# Fitting a nanobody to the helical face of HPr

A protein surface that mixes charged side chains with small nonpolar ones poses an awkward chemical problem. Its glutamates, aspartates and arginines need partners to replace the water they lose on binding, while its alanines offer little to grip. The target here, the phosphocarrier protein HPr from Planococcus, presents such a surface, mostly on helices.

Target sequence: MAHKKFFITAEEGLHARPAAALVSEANRFESELSLEFKDTKVNMKSILGVMGLGIPTRSDITIHAEGPDEQEAIAGTSALLLEKGMIDADS

Starting nanobody: QVQLQESGGGLVQAGGSLRLSCTTSGFTSSILRLSWFRQAPGEEREFVGAIYLSSGRTDYADSVKGRFTISRDNAKNTFYLQMNSLKTEDTAVYYCAALHVVSRGSSGVPERLYWGQGTQVTVSS

Co-folded model of the target and the binder:
Amino acid sequence: MAHKKFFITAEEGLHARPAAALVSEANRFESELSLEFKDTKVNMKSILGVMGLGIPTRSDITIHAEGPDEQEAIAGTSALLLEKGMIDADS
Amino acid sequence: QVQLQESGGGLVQAGGSLRLSCTTSGFTSSILRLSWFRQAPGEEREFVGAIYLSSGRTDYADSVKGRFTISRDNAKNTFYLQMNSLKTEDTAVYYCAALHVVSRGSSGVPERLYWGQGTQVTVSS
């Protein structure tokens, strides 16, 4: 099992377009992927689940991965969040 | 100073092949993932594929699976994108990007995405 915490800095939060991109990226991996916000975990491969969290700007989230490619899943979803400007590069 | 430099772009006819290179330098710790992206005029940047350095796993966009292959040289400072069976829709500027641990953060391992300058690939019919 692997996990990584992120801080959402995008002004509109994790809204429909970046949420869809994140779900698409998650679907590249065999591992189970969950997105956690405020003690609620949802299936990260489901757009309805991810949108249902209603993640606003300035939120802490955690991505959980469990499976044969769990390390790659964390790396790939991290890169997507960086590419889409959802999080800032750490200093 | 961290740098990524793409090379190997050019003009090629449809059905042809081309190999792009991404040379990395200045990284003080491990690259976690090396990826290729492309951007055609007026379009959003598109993921092409990636190699994960710890496992050697590669991953590709559906549009290029079976035609493109990512590899790494023995010196581990150059990555390749082998492009076969090229189509006119593969025309784009191709970028490499490296996911890198920069420093330790308070709540997790810090990560940063570094980009090259891009190399033009033009596929003519």

The binder meets HPr with its three variable loops (CDR1, CDR2 and CDR3) and part of its framework. Residues are numbered sequentially along each chain, without an antibody numbering scheme. Each variant makes one swap in the parent, meaning the best design so far, and is compared with it. All structures and outcomes here are computational estimates, and none has been measured.

Variant 1. Problem: Binder Leu113, in CDR3, rests against target Leu82 and Glu83. What happens on swapping Leu113 to Tyr? Solution: The variant is far inferior by the score. No reliable bound arrangement emerges, so the reason is uncertain, but a long, rigid ring may not fit where leucine does.

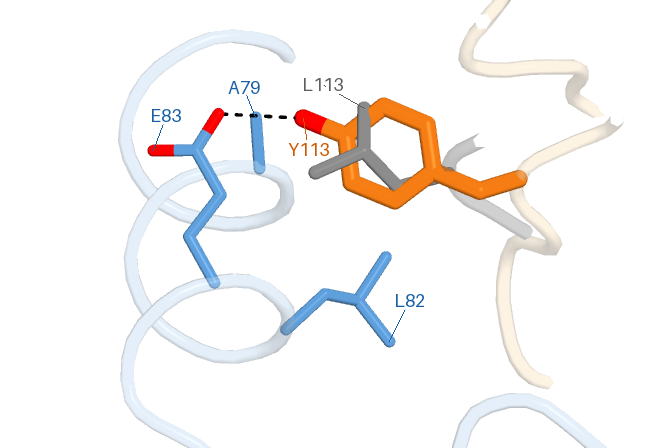
Leu113 to Tyr, with the old side chain in gray, the new one in orange, and target Ala79, Leu82 and Glu83 in blue. Each close-up shows one of several predicted models, with close polar atoms joined by dashes; the text counts only contacts that most of the models share.

Variant 2. Problem: In CDR3, binder Leu99 covers target Ala75 and Ala79. How does Leu99 to Gly fare? Solution: The swap is predicted to weaken binding greatly, and the complex cannot be modelled with confidence. Removing the side chain probably uncovers the two alanines and may also loosen the loop.

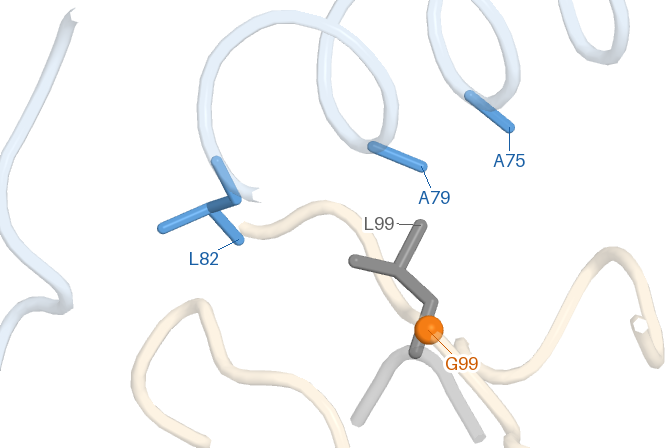
Leu99 to Gly, beside target Ala75, Ala79 and Leu82.

Variant 3. Problem: The ring of binder Tyr52, in CDR2, lies against target Glu72 and Ala75. What does Tyr52 to Val do? Solution: By the score, this variant falls far below the parent, and its placement on HPr is unresolved. Valine is hydrophobic, but probably too short to span the stretch of helix that the ring covers.

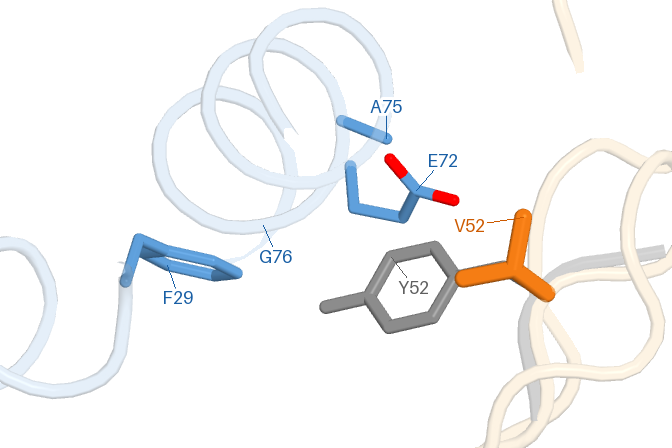
Tyr52 to Val, overlaid on the parent's pose near target Phe29, Glu72, Ala75 and Gly76.

Variant 4. Problem: Binder Glu111, in CDR3, touches target Lys4 and hydrogen bonds to Ser78. What follows from Glu111 to Ile? Solution: Predicted binding is much weaker, with no dependable pose to inspect. An isoleucine side chain can neither accept the serine's hydrogen bond nor complement the lysine's charge, which plausibly accounts for the loss.

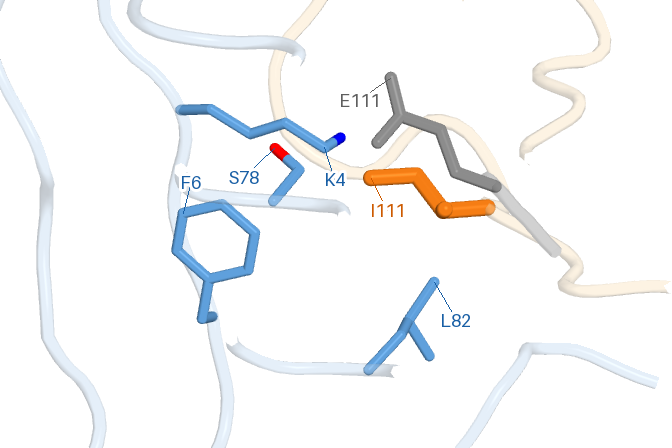
Glu111 to Ile, among target Lys4, Phe6, Ser78 and Leu82.

Variant 5. Problem: From CDR2, binder Arg57 contacts target Phe29, Asp69 and Glu72, forming a salt bridge with the aspartate. How does Arg57 to Asn compare? Solution: It is far inferior by the score and yields no convincing complex. Short, neutral asparagine seems a poor substitute for a long cation beside two acidic residues.

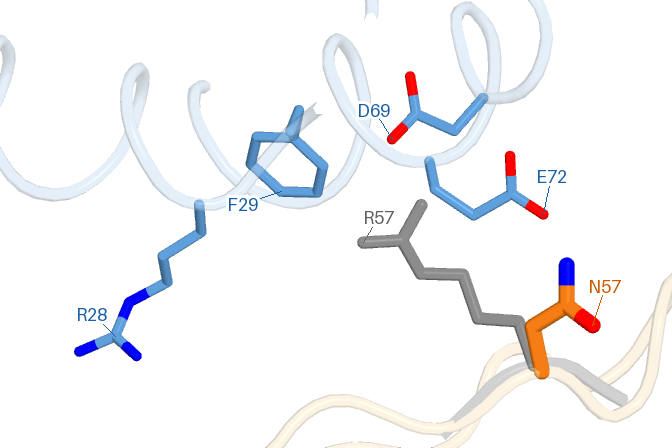
Arg57 to Asn, overlaid on the parent's pose near target Arg28, Phe29, Asp69 and Glu72.

Variant 6. Problem: Binder Arg33, in CDR1, forms a salt bridge with target Glu25. What is the effect of Arg33 to His? Solution: A large weakening of binding is predicted, and the binder's position becomes uncertain. Histidine is shorter and mostly uncharged at neutral pH, so it is unlikely to sustain the ion pair.

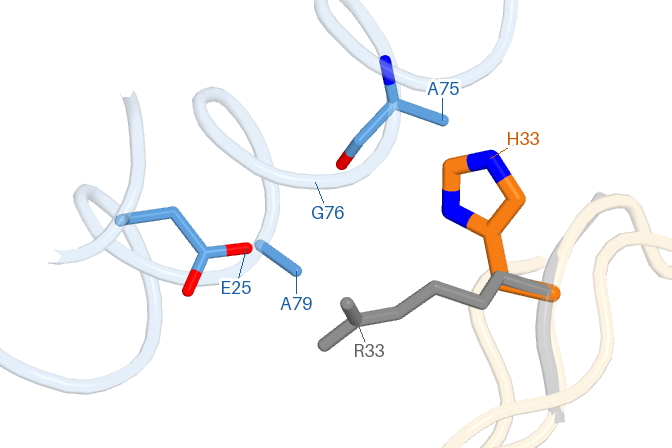
Arg33 to His, overlaid on the parent's pose near target Glu25, Ala75, Gly76 and Ala79.

Variant 7. Problem: Binder Val109, in CDR3, makes a backbone hydrogen bond to target Lys4. What comes of Val109 to Gly? Solution: This variant is far superior by the score and becomes the parent. The hydrogen bond survives, since it needs no binder side chain, although binder Pro110 loses contact with target Asp90. The contacts alone do not explain the gain. Glycine may let the loop adopt backbone angles that are strained for valine.

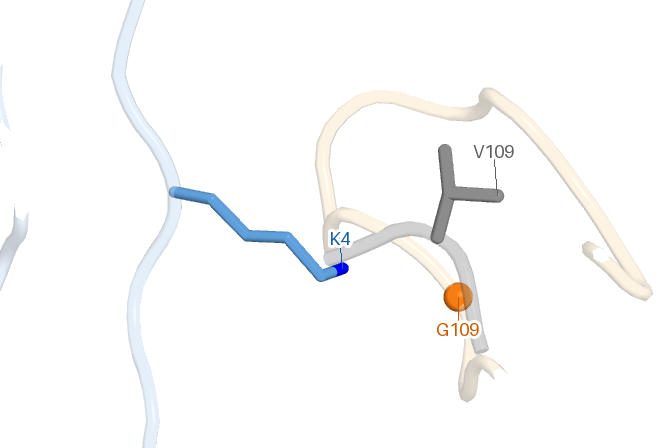
Val109 to Gly, next to target Lys4.

Variant 8. Problem: Binder Ser107, also in CDR3, has no consistent contact with HPr. Does Ser107 to Leu matter? Solution: The swap is predicted to weaken binding. Leucine finds no lasting partner either, and binder Arg57 stops resting against target Glu72. The link is unclear, though a greasy side chain here might shift the loop's preferred shape.

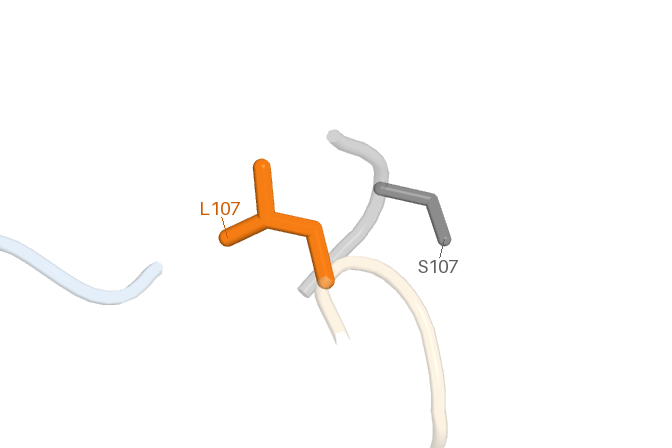
Ser107 to Leu, with the parent overlaid on the variant's pose and no target residue near enough to draw.

Variant 9. Problem: In the current parent, binder Tyr52 touches target Phe29, Glu72 and Ala75. What happens with Tyr52 to Phe, which removes the hydroxyl? Solution: Predicted binding weakens sharply. The ring keeps Phe29 and Glu72 but loses Ala75. Elsewhere, binder Arg112 leaves target Ala89, while binder Glu44 gains a salt bridge to target Lys84. The hydroxyl may help seat the ring, although no hydrogen bond from it to HPr is evident.

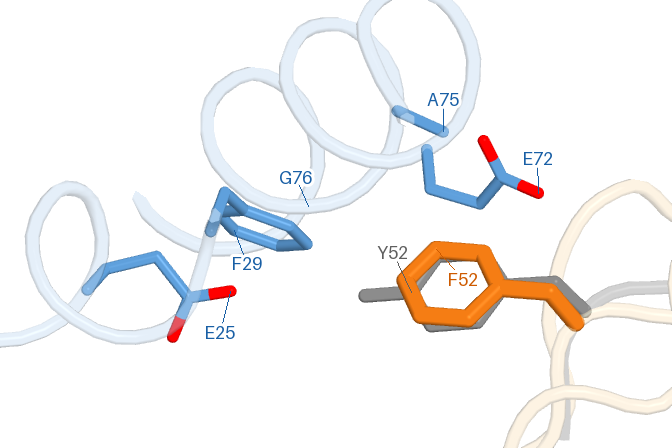
Tyr52 to Phe, among target Glu25, Phe29, Glu72, Ala75 and Gly76.

Variant 10. Problem: Binder Arg112, in CDR3, lies against target Ala89 and forms a salt bridge with Asp90. How does Arg112 to Asn fare? Solution: The variant is inferior by the score. Asparagine retains the alanine contact but cannot form the salt bridge, so the missing charge is the likely cost.

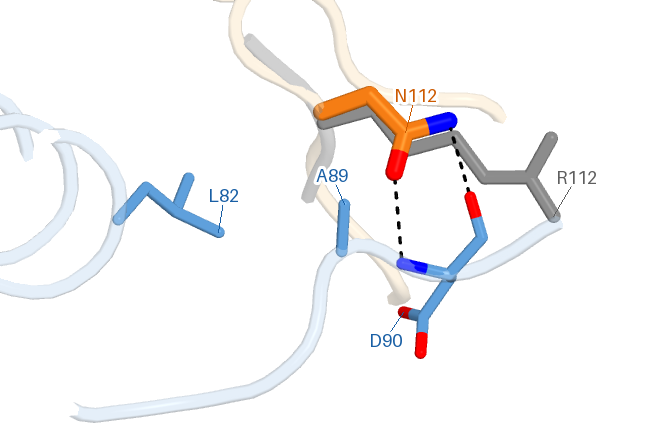
Arg112 to Asn, beside target Leu82, Ala89 and Asp90.

Variant 11. Problem: The parent still has Arg112 against target Ala89 and Asp90. What does Arg112 to Trp bring? Solution: Binding is predicted to be much weaker, and no trustworthy pose results. The bulky indole offers the aspartate no countercharge and may be hard to accommodate beside this target loop.

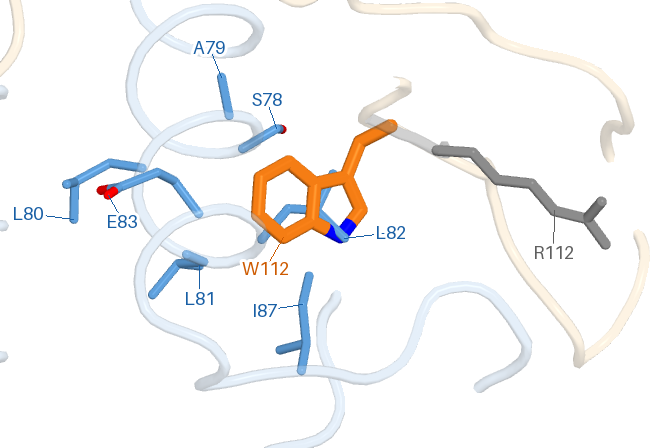
Arg112 to Trp, overlaid on the parent's pose near target residues Ser78 through Glu83, and Ile87.

Variant 12. Problem: Binder Leu99 sits over the small side chains of target Ala75 and Ala79. What is the result of Leu99 to Trp? Solution: The score puts it far below the parent, and the bound geometry is uncertain. Tryptophan probably crowds the helix. Taken with the glycine variant, this suggests a space suited to a medium-sized hydrophobic group.

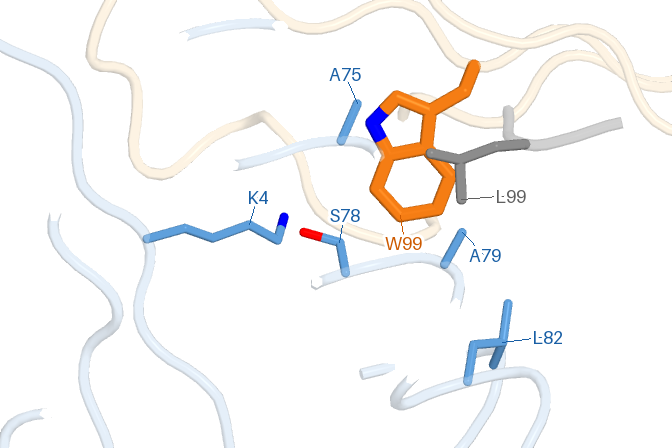
Leu99 to Trp, among target Lys4, Ala75, Ser78, Ala79 and Leu82.

Variant 13. Problem: Binder Ser55, in CDR2, hydrogen bonds to target Glu72. How does Ser55 to His compare? Solution: It is predicted to weaken binding greatly, leaving no well-defined complex. Histidine can also donate a hydrogen bond, but its larger ring probably cannot put the donor where serine holds its hydroxyl.

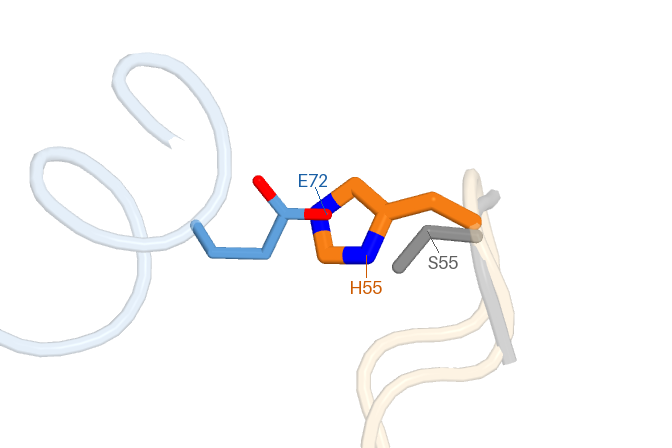
Ser55 to His, overlaid on the parent's pose near target Glu72.

Variant 14. Problem: Binder Arg112 touches target Ala89 and pairs with Asp90. What happens when Arg112 to Glu reverses its charge? Solution: The result is far inferior by the score. Glutamate only grazes target Leu82 and Asp90, and is probably repelled by the latter. That would fit the milder penalty for small, neutral asparagine.

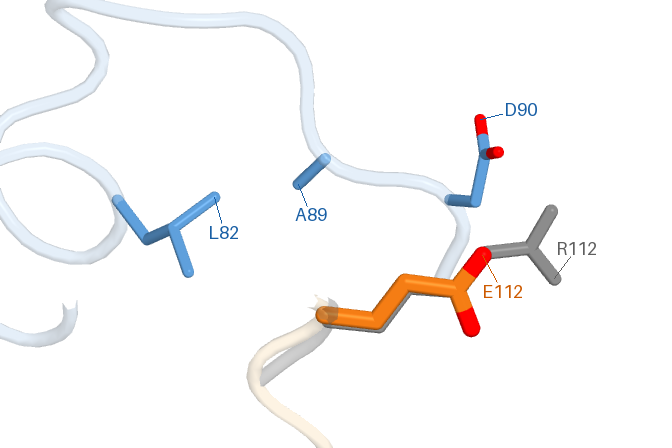
Arg112 to Glu, beside target Leu82, Ala89 and Asp90.

Variant 15. Problem: Binder Tyr52 spans target Phe29, Glu72 and Ala75. Where does Tyr52 to Ile lead? Solution: Predicted binding drops steeply, and the binder cannot be placed reliably. With valine and phenylalanine also far inferior, hydrophobicity alone appears insufficient here. Tyrosine's full length, flat shape and polar tip may all count.

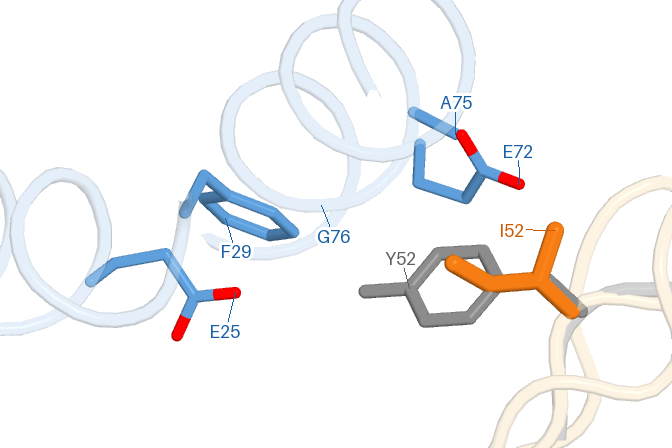
Tyr52 to Ile, overlaid on the parent's pose near target Glu25, Phe29, Glu72, Ala75 and Gly76.

Variant 16. Problem: Binder Ser55 has target Glu72 as its hydrogen bond partner. What does Ser55 to Ala change? Solution: By the score, the variant is far inferior. Alanine merely brushes Glu72, and binder Arg57 also loses its packing against that glutamate. Since alanine should fit easily, this result and the histidine one point to a need for a compact hydrogen bond donor.

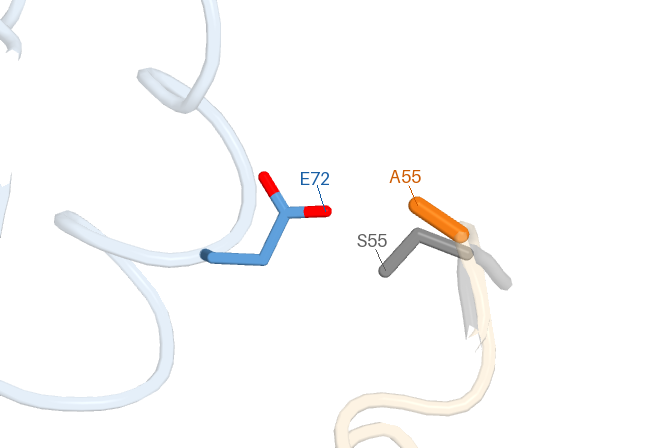
Ser55 to Ala, next to target Glu72.

Variant 17. Problem: Binder Arg57 now hydrogen bonds to the backbone of target Arg28, lies against Phe29, Asp69 and Glu72, and forms a salt bridge with Asp69. How does Arg57 to Leu fare? Solution: Much weaker binding is predicted. Leucine keeps only the Glu72 contact, although binder Asp59 settles against target Arg28. As with asparagine, the likely deficit is arginine's combination of reach and charge.

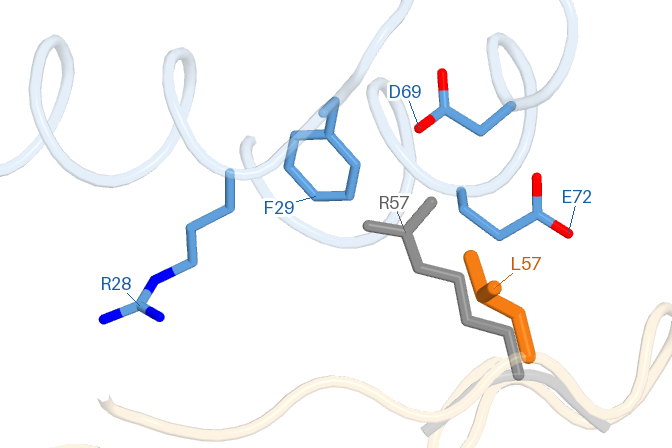
Arg57 to Leu, among target Arg28, Phe29, Asp69 and Glu72.

Variant 18. Problem: Binder Val101, in CDR3, makes no persistent contact with HPr. What follows from Val101 to Thr? Solution: The swap is predicted to strengthen binding and is carried forward alongside Gly109. Threonine has no regular target partner either, but binder Pro110 regains its contact with target Asp90. Replacing a methyl with a hydroxyl preserves the branched shape while adding polarity, which may help indirectly by adjusting the loop.

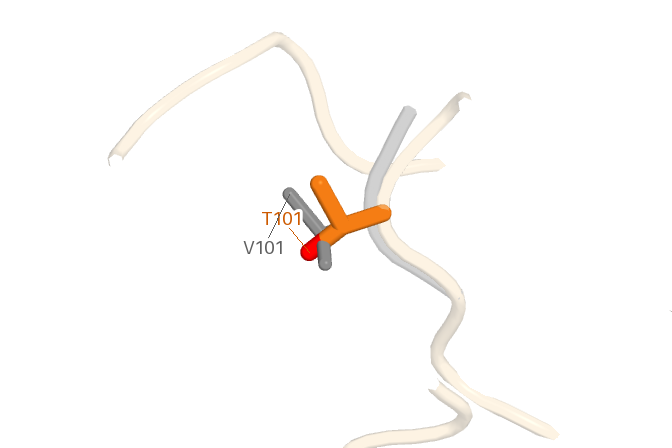
Val101 to Thr, with no target residue near enough to draw.

Variant 19. Problem: Binder Asp59, in CDR2, only skims target Arg28 and Phe29. What is the effect of Asp59 to Asn? Solution: The variant is superior by the score, and the swap is kept. Asparagine rests against Arg28, and binder Arg57 rearranges. It gains a hydrogen bond to the backbone of target Pro68, packing against Asp69 and a salt bridge with Glu72. In exchange, it gives up the Arg28 backbone bond, the Phe29 contact and the Asp69 salt bridge. Removing a nearby negative charge may free the arginine to reposition.

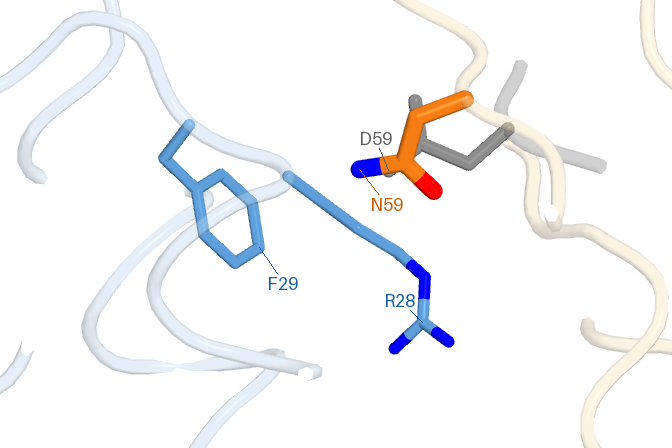
Asp59 to Asn, beside target Arg28 and Phe29.

The best design overall combines Val109 to Gly, Val101 to Thr and Asp59 to Asn. It is far superior to the starting nanobody by the score, and its interface is modelled with confidence.

Final sequence: QVQLQESGGGLVQAGGSLRLSCTTSGFTSSILRLSWFRQAPGEEREFVGAIYLSSGRTNYADSVKGRFTISRDNAKNTFYLQMNSLKTEDTAVYYCAALHTVSRGSSGGPERLYWGQGTQVTVSS

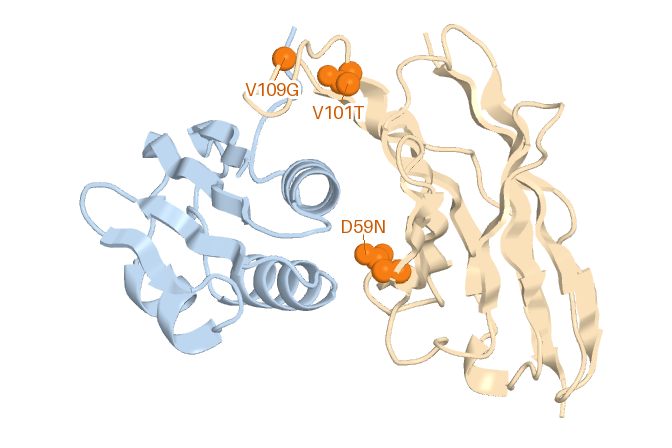
The whole final complex, with the target in pale blue, the binder in pale orange and the side chains that differ from the start as orange spheres.

What does this face of HPr want from a binder? The predictions favor well-placed partners for its charged and polar groups. These are binder Arg33 for target Glu25, binder Arg57 for target Asp69 and Glu72, the small hydroxyl of binder Ser55 for that same Glu72, and binder Glu111 for target Lys4 and Ser78. Arginine is also preferred at binder position 112, near target Ala89 and Asp90, although only its alanine contact persists in the final model.

For packing, the predictions favor closely matched shapes: tyrosine at binder position 52, and leucines at 99 and 113 along the target helix from Ala75 to Glu83. The binder's framework adds Phe37, Arg45 and Trp115 around target Glu83, Glu44 opposite target Arg17, and Phe47 against target Arg28, but no variant tests these.

The predicted gains come from binder side chains that had little direct contact, with flexible glycine favored at 109, polar threonine at 101 and neutral asparagine at 59. The same predictions argue against removing or reversing the paired charges, putting large rings in place of the leucines, stripping the side chain at 99, dropping the hydroxyls at 52 and 55, or placing leucine at 107.